# Reading an antibody interface with a DUF4160 protein

The target is a DUF4160 domain-containing protein from Hyphomicrobiales, and the binder is an antibody Fv.

Target sequence: MPTIFEWKGWKFLFFSLDRGEPPHVHVRKDRKELKLWLDPVRVAYNRRVPDHEVNAIVDVVNEHQKEFVDAWNRYFG

Starting design: VH: QVQLVQSGAEVKKPGSSVKVSCKASGYNFDYSYFSWVRQAPGQGLEWIGGIWAGSDKTNYNAKFQGRVTITVDKSTTTAYMELSSLRSEDTAVYFCARIDPDTPGKPFDVWGQGTTVTVSS VL: DIQMTQSPSSLSASVGDRVTITCKASQSVDYELAWYQQKPGKAPKFLIYAADELGSGVPDRFSGSGSGTDFTLTISSLQPEDFATYFCQQSDDLPFTFGQGTKLEIK

Predicted starting complex, target first:
């Protein structure tokens, strides 16, 4: 699974099974994970990420939304 | 409440085909991944393949590639699996099961009741 | 293909016992591991996802642990309805694969 971006120790990545889904990104650090849809940006699930970190990660994803969608389309397109 | 209801038992001859249906209710069909898993008598579970209902993108276990076709009909919220060139070792219970992409770890969180397919001469 | 090996293949236990079933993957599956319960003539029932997260409506006597290659399902105090066959399943890579099963029988 490719890491497409890193921010403050968080890895942003895609999984190979994800090909058939709408664009999204998995954001992982240690045992924590967020899945976020990209169009529009919203949290799909949260595994052990505190609210303040969720808010920060959502801000990063909103800031890079077009870049992440373009990466999705290149990887799965 | 999500439910998967499968078509009834089938008795087939070697060389023929079987098409099993899996009717889904109580949820967002287009959002889910539907899989087929089989269990031969007294044996474990074997993943056959699956389909993303929204995009029609399929994945197949290489063991079944060329003999299996998995489809969905969105208007009836039904998934189908067709297995061709049947042989006696295809005798099994065939389950449909789904993955909710919003559940971490991609578990099969809902299962159909199973469809017994018997292949005999 | 990722091979999933369960231990033991079967065991006998009494109501009230603590039971532990293990699952070993042939390569790391990170946390992409689920557990299912299956009774004779029935479909598998989903218990645990992401190695250690309890499925909705699953009694809290069930717990999962592990990551990478080694995983454990624990039933803290066995109930009559828990006598069944248990399967682990990895979802890290295709094809999805299951352990061979562990049959838990009443002693």
């Amino acid at each position: 699974m490719p890491t497409i971006f890193e921010w403050k120790g968080w890895k942003f990545l895609f999984f190979s099974l994800d090909r058939g889904e709408p664009p999204h990104v998995h954001v992982r650090k240690d045992r924590k994970e967020l899945k976020l849809w990209l169009d529009p940006v919203r949290v799909a699930y949260n595994r052990r990420v505190p609210d303040h970190e969720v808010n920060a990660i959502v801000d990063v994803v909103n800031e890079h939304q077009k870049e992440f969608v373009d990466a999705w389309n290149r990887y799965f397109g | 409440q999500v439910q998967l209801v499968q078509s009834g038992a089938e008795v087939k001859k070697p060389g023929s085909s079987v098409k099993v249906s899996c009717k889904a209710s109580g949820y967002n069909f287009d959002y889910s991944y539907f899989s087929w898993v089989r269990q031969a008598p007294g044996q474990g579970l074997e993943w056959i393949g699956g389909i993303w209902a929204g995009s029609d993108k399929t994945n197949y276990n290489a063991k079944f590639q060329g003999r299996v076709t998995i489809t969905v009909d969105k208007s009836t919220t039904t998934a189908y699996m067709e297995l061709s060139s049947l042989r006696s070792e295809d005798t099994a219970v065939y389950f449909c099961a789904r993955i909710d992409p919003d559940t971490p770890g991609k578990p099969f969180d809902v299962w159909g009741q199973g469809t017994t397919v018997t292949v005999s001469s | 293909d990722i091979q999933m090996t369960q231990s033991p293949s079967s065991l006998s236990a009494s109501v009230g016992d603590r039971v532990t079933i293990t699952c070993k993957a042939s390569q790391s599956v990170d946390y992409e591991l689920a557990w299912y319960q299956q009774k004779p003539g029935k479909a598998p029932k989903f218990l645990i996802y992401a190695a250690d997260e309890l499925g909705s409506g699953v009694p809290d006597r069930f717990s999962g642990s592990g990551s990478g290659t080694d995983f454990t399902l624990t039933i803290s105090s066995l109930q009559p309805e828990d006598f069944a066959t248990y399967f682990c399943q990895q979802s890290d890579d295709l094809p999805f694969t299951f352990g061979q099963g562990t049959k838990l029988e009443i002693k």

Numbering is sequential along each chain. Binder residues are marked heavy or light, and all others belong to the target.

At the start, heavy Tyr33, heavy Trp52, heavy Lys106, light Leu94 and light Phe96 surround the target's helical Leu17. Heavy CDR-H3 reaches the strand residues Lys35 and Tyr45, while acidic light-chain residues pair with target Arg28, Arg31, Arg47 and Arg48. All structures and all changes in binding described here are computed, not measured.

## Step 1

Problem: Heavy Tyr31 in CDR-H1 rests on target Trp37, while light Asp92 in CDR-L3 has no stable contact. Does the variant with heavy Tyr31Asp and light Asp92Glu enhance binding?

Solution: No, predicted binding is about the same, and neither substitution is kept. The Trp37 contact disappears, and light Glu92 only grazes target Met1, Phe15 and Ser16. The tyrosine's contact may be dispensable.

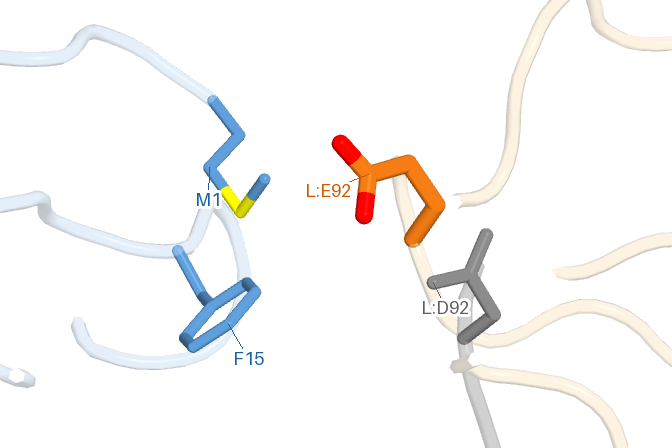
Light Asp92Glu near target Met1 and Phe15, with the old side chain gray, the new one orange and target residues blue. Throughout, dashed lines are the polar contacts of just the one model drawn; the text follows the consensus of the predictions, so the two can differ.

## Step 2

Problem: Heavy Asp102 in CDR-H3 brushes target Trp37, Ala44 and Tyr45. Does heavy Asp102Leu strengthen or weaken the complex?

Solution: It is predicted to strengthen it, and is kept. The leucine settles against Ala44, although heavy Tyr31 leaves Trp37. This largely nonpolar strand surface probably suits a hydrocarbon better than a carboxylate, which is costly to strip of water.

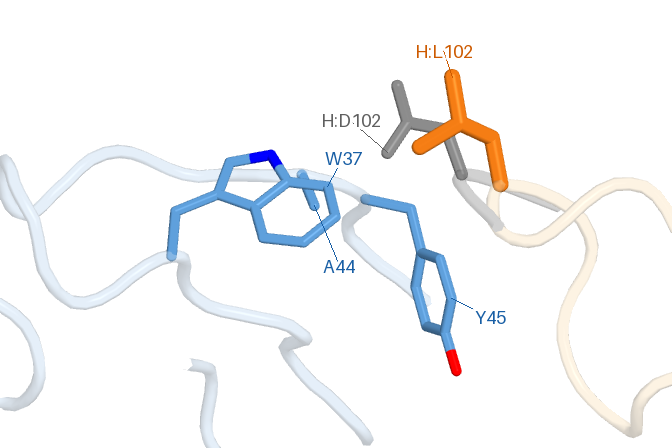
Heavy Asp102Leu with target Trp37, Ala44 and Tyr45.

## Step 3

Problem: Heavy Trp52 in CDR-H2 lies against target Leu17, Gly20 and Glu21 and hydrogen-bonds to the nearby backbone. Light Tyr31 in CDR-L1 contacts target Arg28, Arg31 and Arg47. After heavy Trp52Ser and light Tyr31His, does the antibody bind more or less avidly?

Solution: Far less avidly, by prediction, so both are dropped. The antibody cannot be placed reliably, leaving its new contacts unknown. Shrinking two aromatic residues plausibly removes important packing, but their effects cannot be separated.

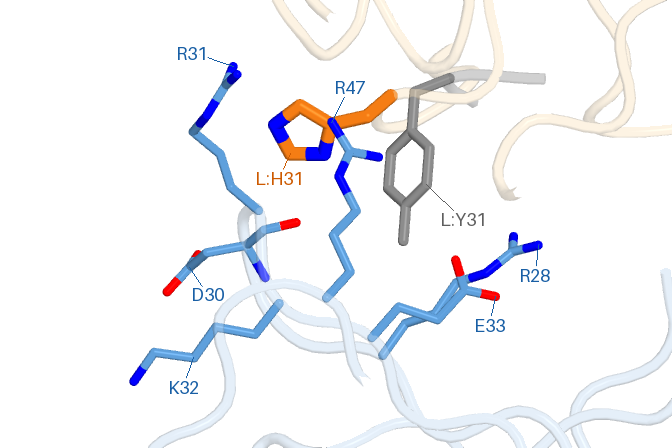
Light Tyr31His with target Arg28, Asp30, Arg31, Lys32, Glu33 and Arg47.

## Step 4

Problem: The backbone of light Ala50 in CDR-L2 hydrogen-bonds to target Arg31 and Arg47. Does light Ala50Tyr enhance binding?

Solution: No, it reduces predicted binding, so alanine stays. The tyrosine hydrogen-bonds to Arg28 and Glu33 and touches Arg47, but the backbone bonds vanish, as does light Asp52's salt bridge to Arg48. Its bulk may disturb the surrounding polar network.

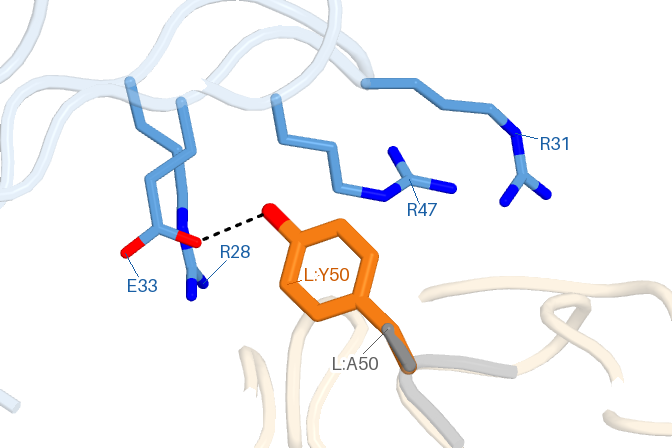
Light Ala50Tyr with target Arg28, Arg31, Glu33 and Arg47.

## Step 5

Problem: Light Leu94 in CDR-L3 sits against target Leu17. Does light Leu94Val strengthen or weaken the complex?

Solution: Neither, in the model, and leucine stays. Valine still meets Leu17 and adds a backbone hydrogen bond to Ser16, so a smaller aliphatic side chain seems adequate.

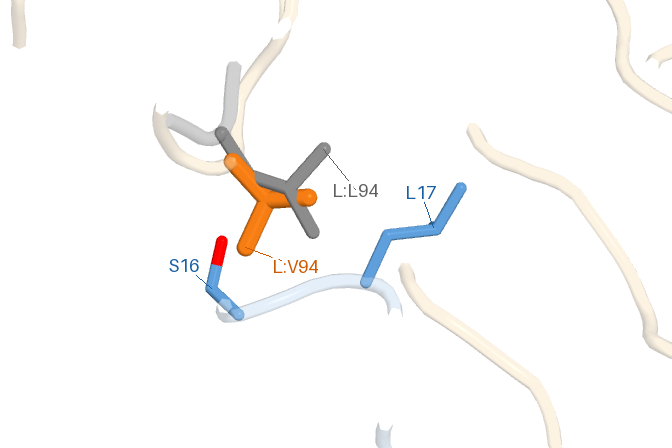
Light Leu94Val with target Ser16 and Leu17.

## Step 6

Problem: Heavy Pro104 in CDR-H3 rests on target Tyr45, and light Ala50 bonds through its backbone to Arg31 and Arg47. After heavy Pro104Phe and light Ala50Glu, is binding more or less avid?

Solution: Less avid, the prediction suggests, and neither is kept. The phenylalanine touches Glu33, Tyr45 and Arg47, while the glutamate pairs with Arg28 but approaches the like-charged Glu33. Heavy Leu102 loses Ala44, and light Asp52 loses its bridge to Arg47. Crowding, repulsion or both could be responsible.

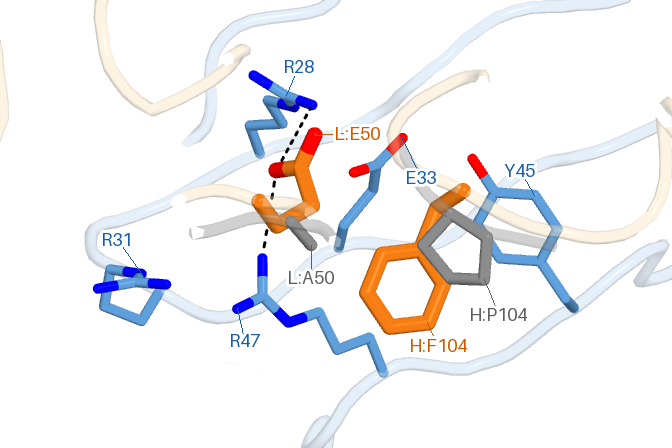
Heavy Pro104Phe and light Ala50Glu with target Arg28, Arg31, Glu33, Tyr45 and Arg47.

## Step 7

Problem: In CDR-H2, heavy Ser55 touches and hydrogen-bonds to target Gly20, and the backbone of heavy Thr58 bonds to Arg19. Do heavy Ser55His and heavy Thr58Tyr enhance binding?

Solution: No, computed binding falls, and both are dropped. Histidine preserves the Gly20 contacts, but tyrosine finds no lasting partner. The lost Arg19 bond may matter, though neither substitution is tested alone.

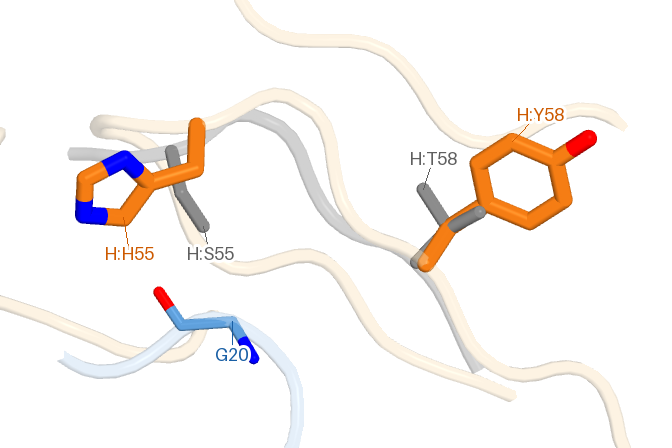
Heavy Ser55His and heavy Thr58Tyr with target Gly20.

## Step 8

Problem: Heavy Lys57 in CDR-H2 touches target Gly20 and lies near Arg19. Does heavy Lys57Val strengthen or weaken the complex?

Solution: It strengthens the modelled complex and joins the best design so far. Valine fits against both loop residues, probably replacing repulsion between positive charges with useful packing.

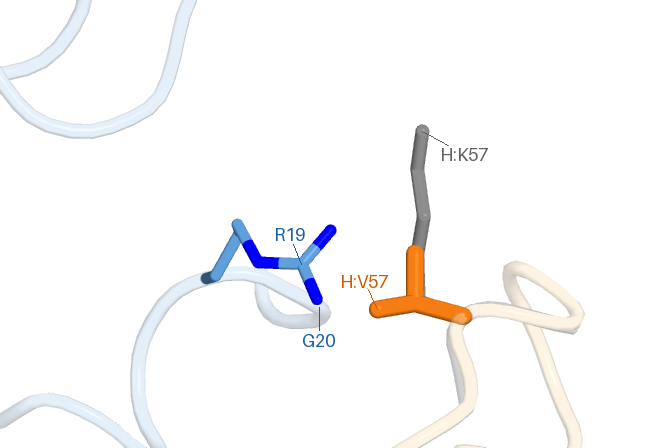
Heavy Lys57Val with target Arg19 and Gly20.

## Step 9

Problem: Light Asp30 in CDR-L1 forms a salt bridge with target Arg28. After light Asp30Leu, does the antibody bind more or less avidly?

Solution: Apparently neither; predicted binding looks unchanged, and the substitution is set aside. Leucine trades the bridge for contact with Met1 and Phe15, perhaps an even exchange.

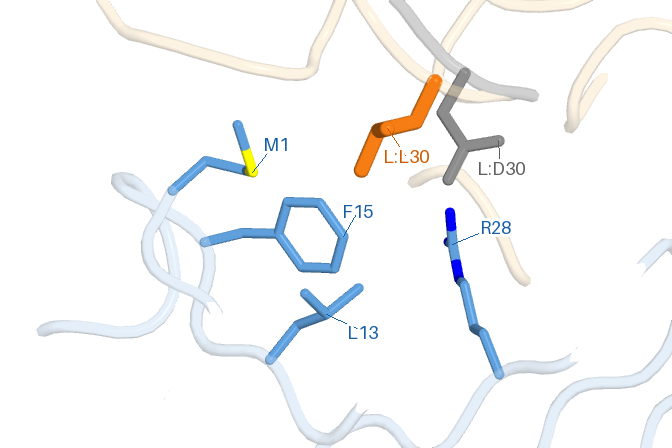
Light Asp30Leu with target Met1, Leu13, Phe15 and Arg28.

## Step 10

Problem: Light Tyr31 now only skims target Arg28, Asp30, Arg31 and Arg47. Light Glu53 in CDR-L2 forms salt bridges with Arg47 and Arg48. Do light Tyr31Glu and light Glu53Ile enhance binding?

Solution: No, they are predicted to reduce it, and the pair is dropped. Both new residues touch Arg47, and light Glu31 pairs with Arg28. Isoleucine cannot maintain the two bridges, a loss that may outweigh this gain.

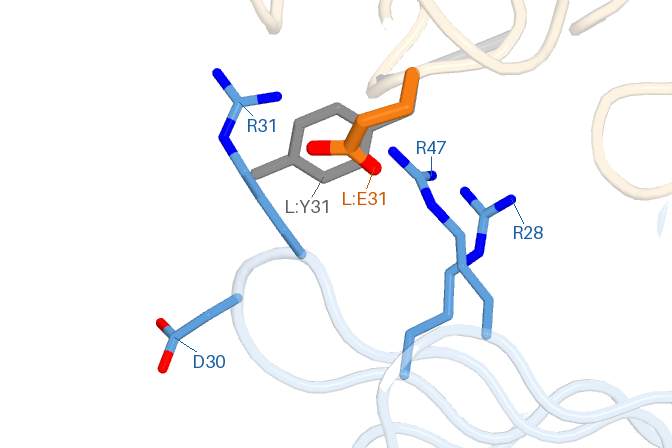
Light Tyr31Glu with target Arg28, Asp30, Arg31 and Arg47.

## Step 11

Problem: Heavy Tyr31 now has no stable contact, and light Phe96 in CDR-L3 leans on target Leu17. Do heavy Tyr31Arg and light Phe96Leu strengthen or weaken the complex?

Solution: They strengthen it in the prediction, and both are kept. The arginine finds no steady partner, and the new leucine only grazes Leu17. Light Leu94 gains contact with Ser16, but the contacts do not clearly explain the improvement.

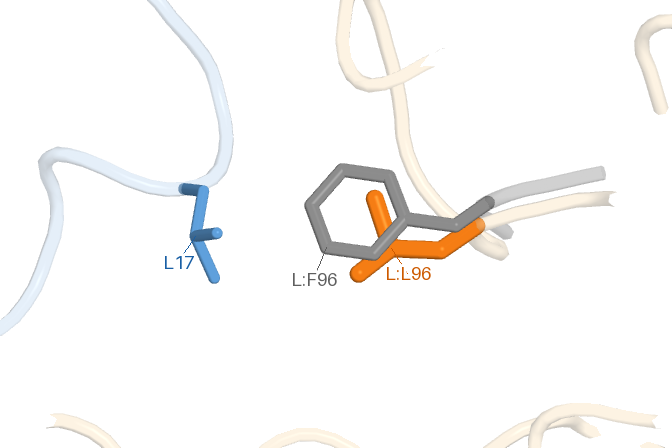
Light Phe96Leu with target Leu17.

## Step 12

Problem: Heavy Lys106 in CDR-H3 touches target Leu17 and pairs with Asp18 and Glu21, near Lys35. Light Tyr31 engages target Arg28, Asp30, Arg31 and Arg47. After heavy Lys106Asp and light Tyr31His, is binding more or less avid?

Solution: Far less avid, as computed, so neither is kept. The aspartate still touches Leu17 but loses both bridges and faces the like-charged Asp18. The histidine contacts only Arg31, and heavy Trp52 and light Leu94 lose their packing against Leu17. Charge reversal is a plausible cause, but light Tyr31His also appears in step 3's large drop and may contribute.

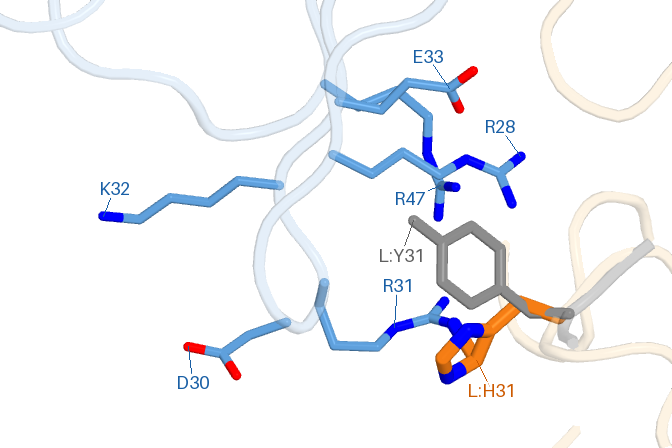
Light Tyr31His with target Arg28, Asp30, Arg31, Lys32, Glu33 and Arg47.

## Step 13

Problem: Light Leu94 now lies against target Ser16 and Leu17. Does light Leu94His enhance binding?

Solution: No, it lowers predicted binding, so leucine stays. Like valine, histidine touches Leu17 and makes a backbone bond to Ser16, but here heavy Trp52 loses its Leu17 packing. A polar ring may fit this hydrophobic cluster poorly.

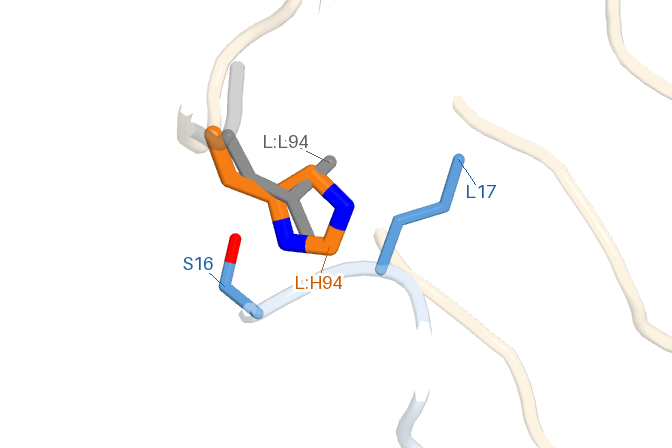
Light Leu94His with target Ser16 and Leu17.

## Step 14

Problem: Light Asp30 pairs with target Arg28, while light Tyr31 contacts target Arg28, Asp30, Arg31 and Arg47. Do light Asp30Leu and light Tyr31Glu together strengthen or weaken the complex?

Solution: They are predicted to strengthen it, and both are kept. Leucine covers Phe15 and Arg28, and the glutamate forms a salt bridge with Arg28 as light Glu32 loses its own. The leucine alone is neutral in step 9, so the pair may succeed by adding packing while keeping a charged partner beside it. The background has also changed since then, which leaves that reading uncertain.

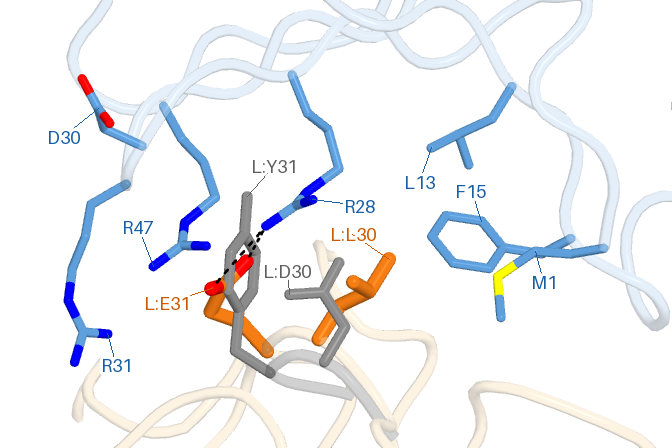
Light Asp30Leu and light Tyr31Glu with target Met1, Leu13, Phe15, Arg28, Asp30, Arg31 and Arg47.

## Step 15

Problem: Heavy Leu102 rests on target Trp37 and Ala44, and light Asp93 in CDR-L3 hydrogen-bonds to Ser16. After heavy Leu102Asp and light Asp93Lys, does the antibody bind more or less avidly?

Solution: Less avidly, by prediction, and both are dropped. The aspartate merely brushes Trp37, Ala44 and Tyr45, and the lysine skims Met1 and Ser16 without the hydrogen bond. Step 2 suggests that losing the leucine explains at least part of the decline.

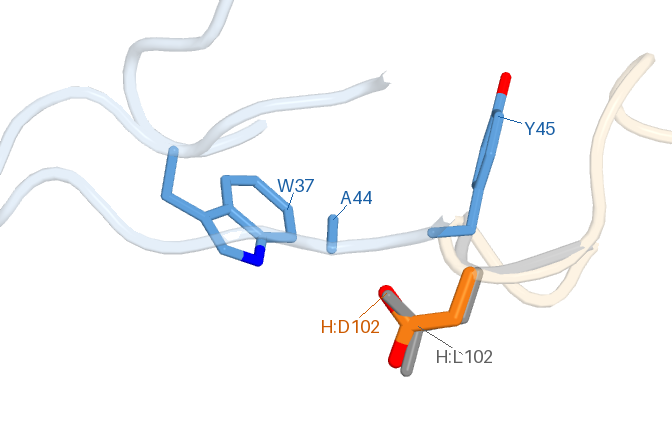
Heavy Leu102Asp with target Trp37, Ala44 and Tyr45.

## The best design and what the target favors

The best design overall comes from step 14 and is predicted to bind far better than the start. It carries heavy Tyr31Arg, Lys57Val and Asp102Leu, with light Asp30Leu, Tyr31Glu and Phe96Leu.

Final design: VH: QVQLVQSGAEVKKPGSSVKVSCKASGYNFDRSYFSWVRQAPGQGLEWIGGIWAGSDVTNYNAKFQGRVTITVDKSTTTAYMELSSLRSEDTAVYFCARIDPLTPGKPFDVWGQGTTVTVSS VL: DIQMTQSPSSLSASVGDRVTITCKASQSVLEELAWYQQKPGKAPKFLIYAADELGSGVPDRFSGSGSGTDFTLTISSLQPEDFATYFCQQSDDLPLTFGQGTKLEIK

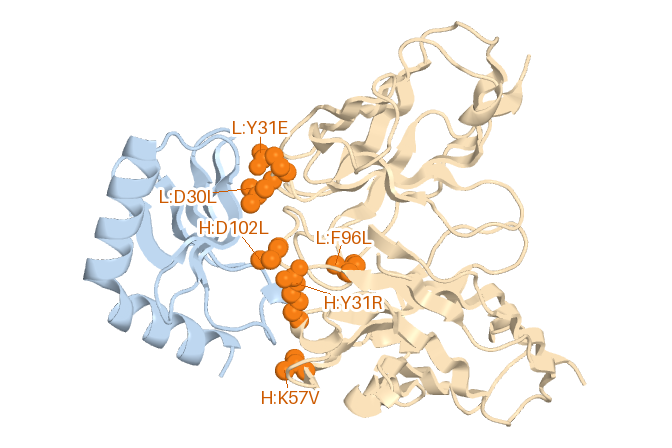
The final complex, with the target pale blue, the binder pale orange and side chains that differ from the start as orange spheres.

The predictions favor enclosing target Leu17 with aromatic heavy Tyr33 and heavy Trp52, plus leucine or valine at light 94. They also favor nonpolar side chains at heavy 102, against Trp37 and Ala44, and at heavy 57, beside Arg19. Heavy Ser55 and heavy Thr58 supply hydrogen bonds to the target's Arg19–Gly20 loop.

Around this core, the favored designs match charges. Heavy Lys106 meets Asp18 and Glu21, and acids at light 52 and 53 meet Arg47 and Arg48. Light Glu31 pairs with Arg28 while light Leu30 covers Phe15.

The predictions argue against bulk at light 50, histidine at light 94, lysine at heavy 57 and aspartate at heavy 102. Shrinking heavy Trp52, reversing the charge of heavy Lys106, removing the acid at light 53 and placing histidine at light 31 also look risky, though that evidence comes only from paired substitutions.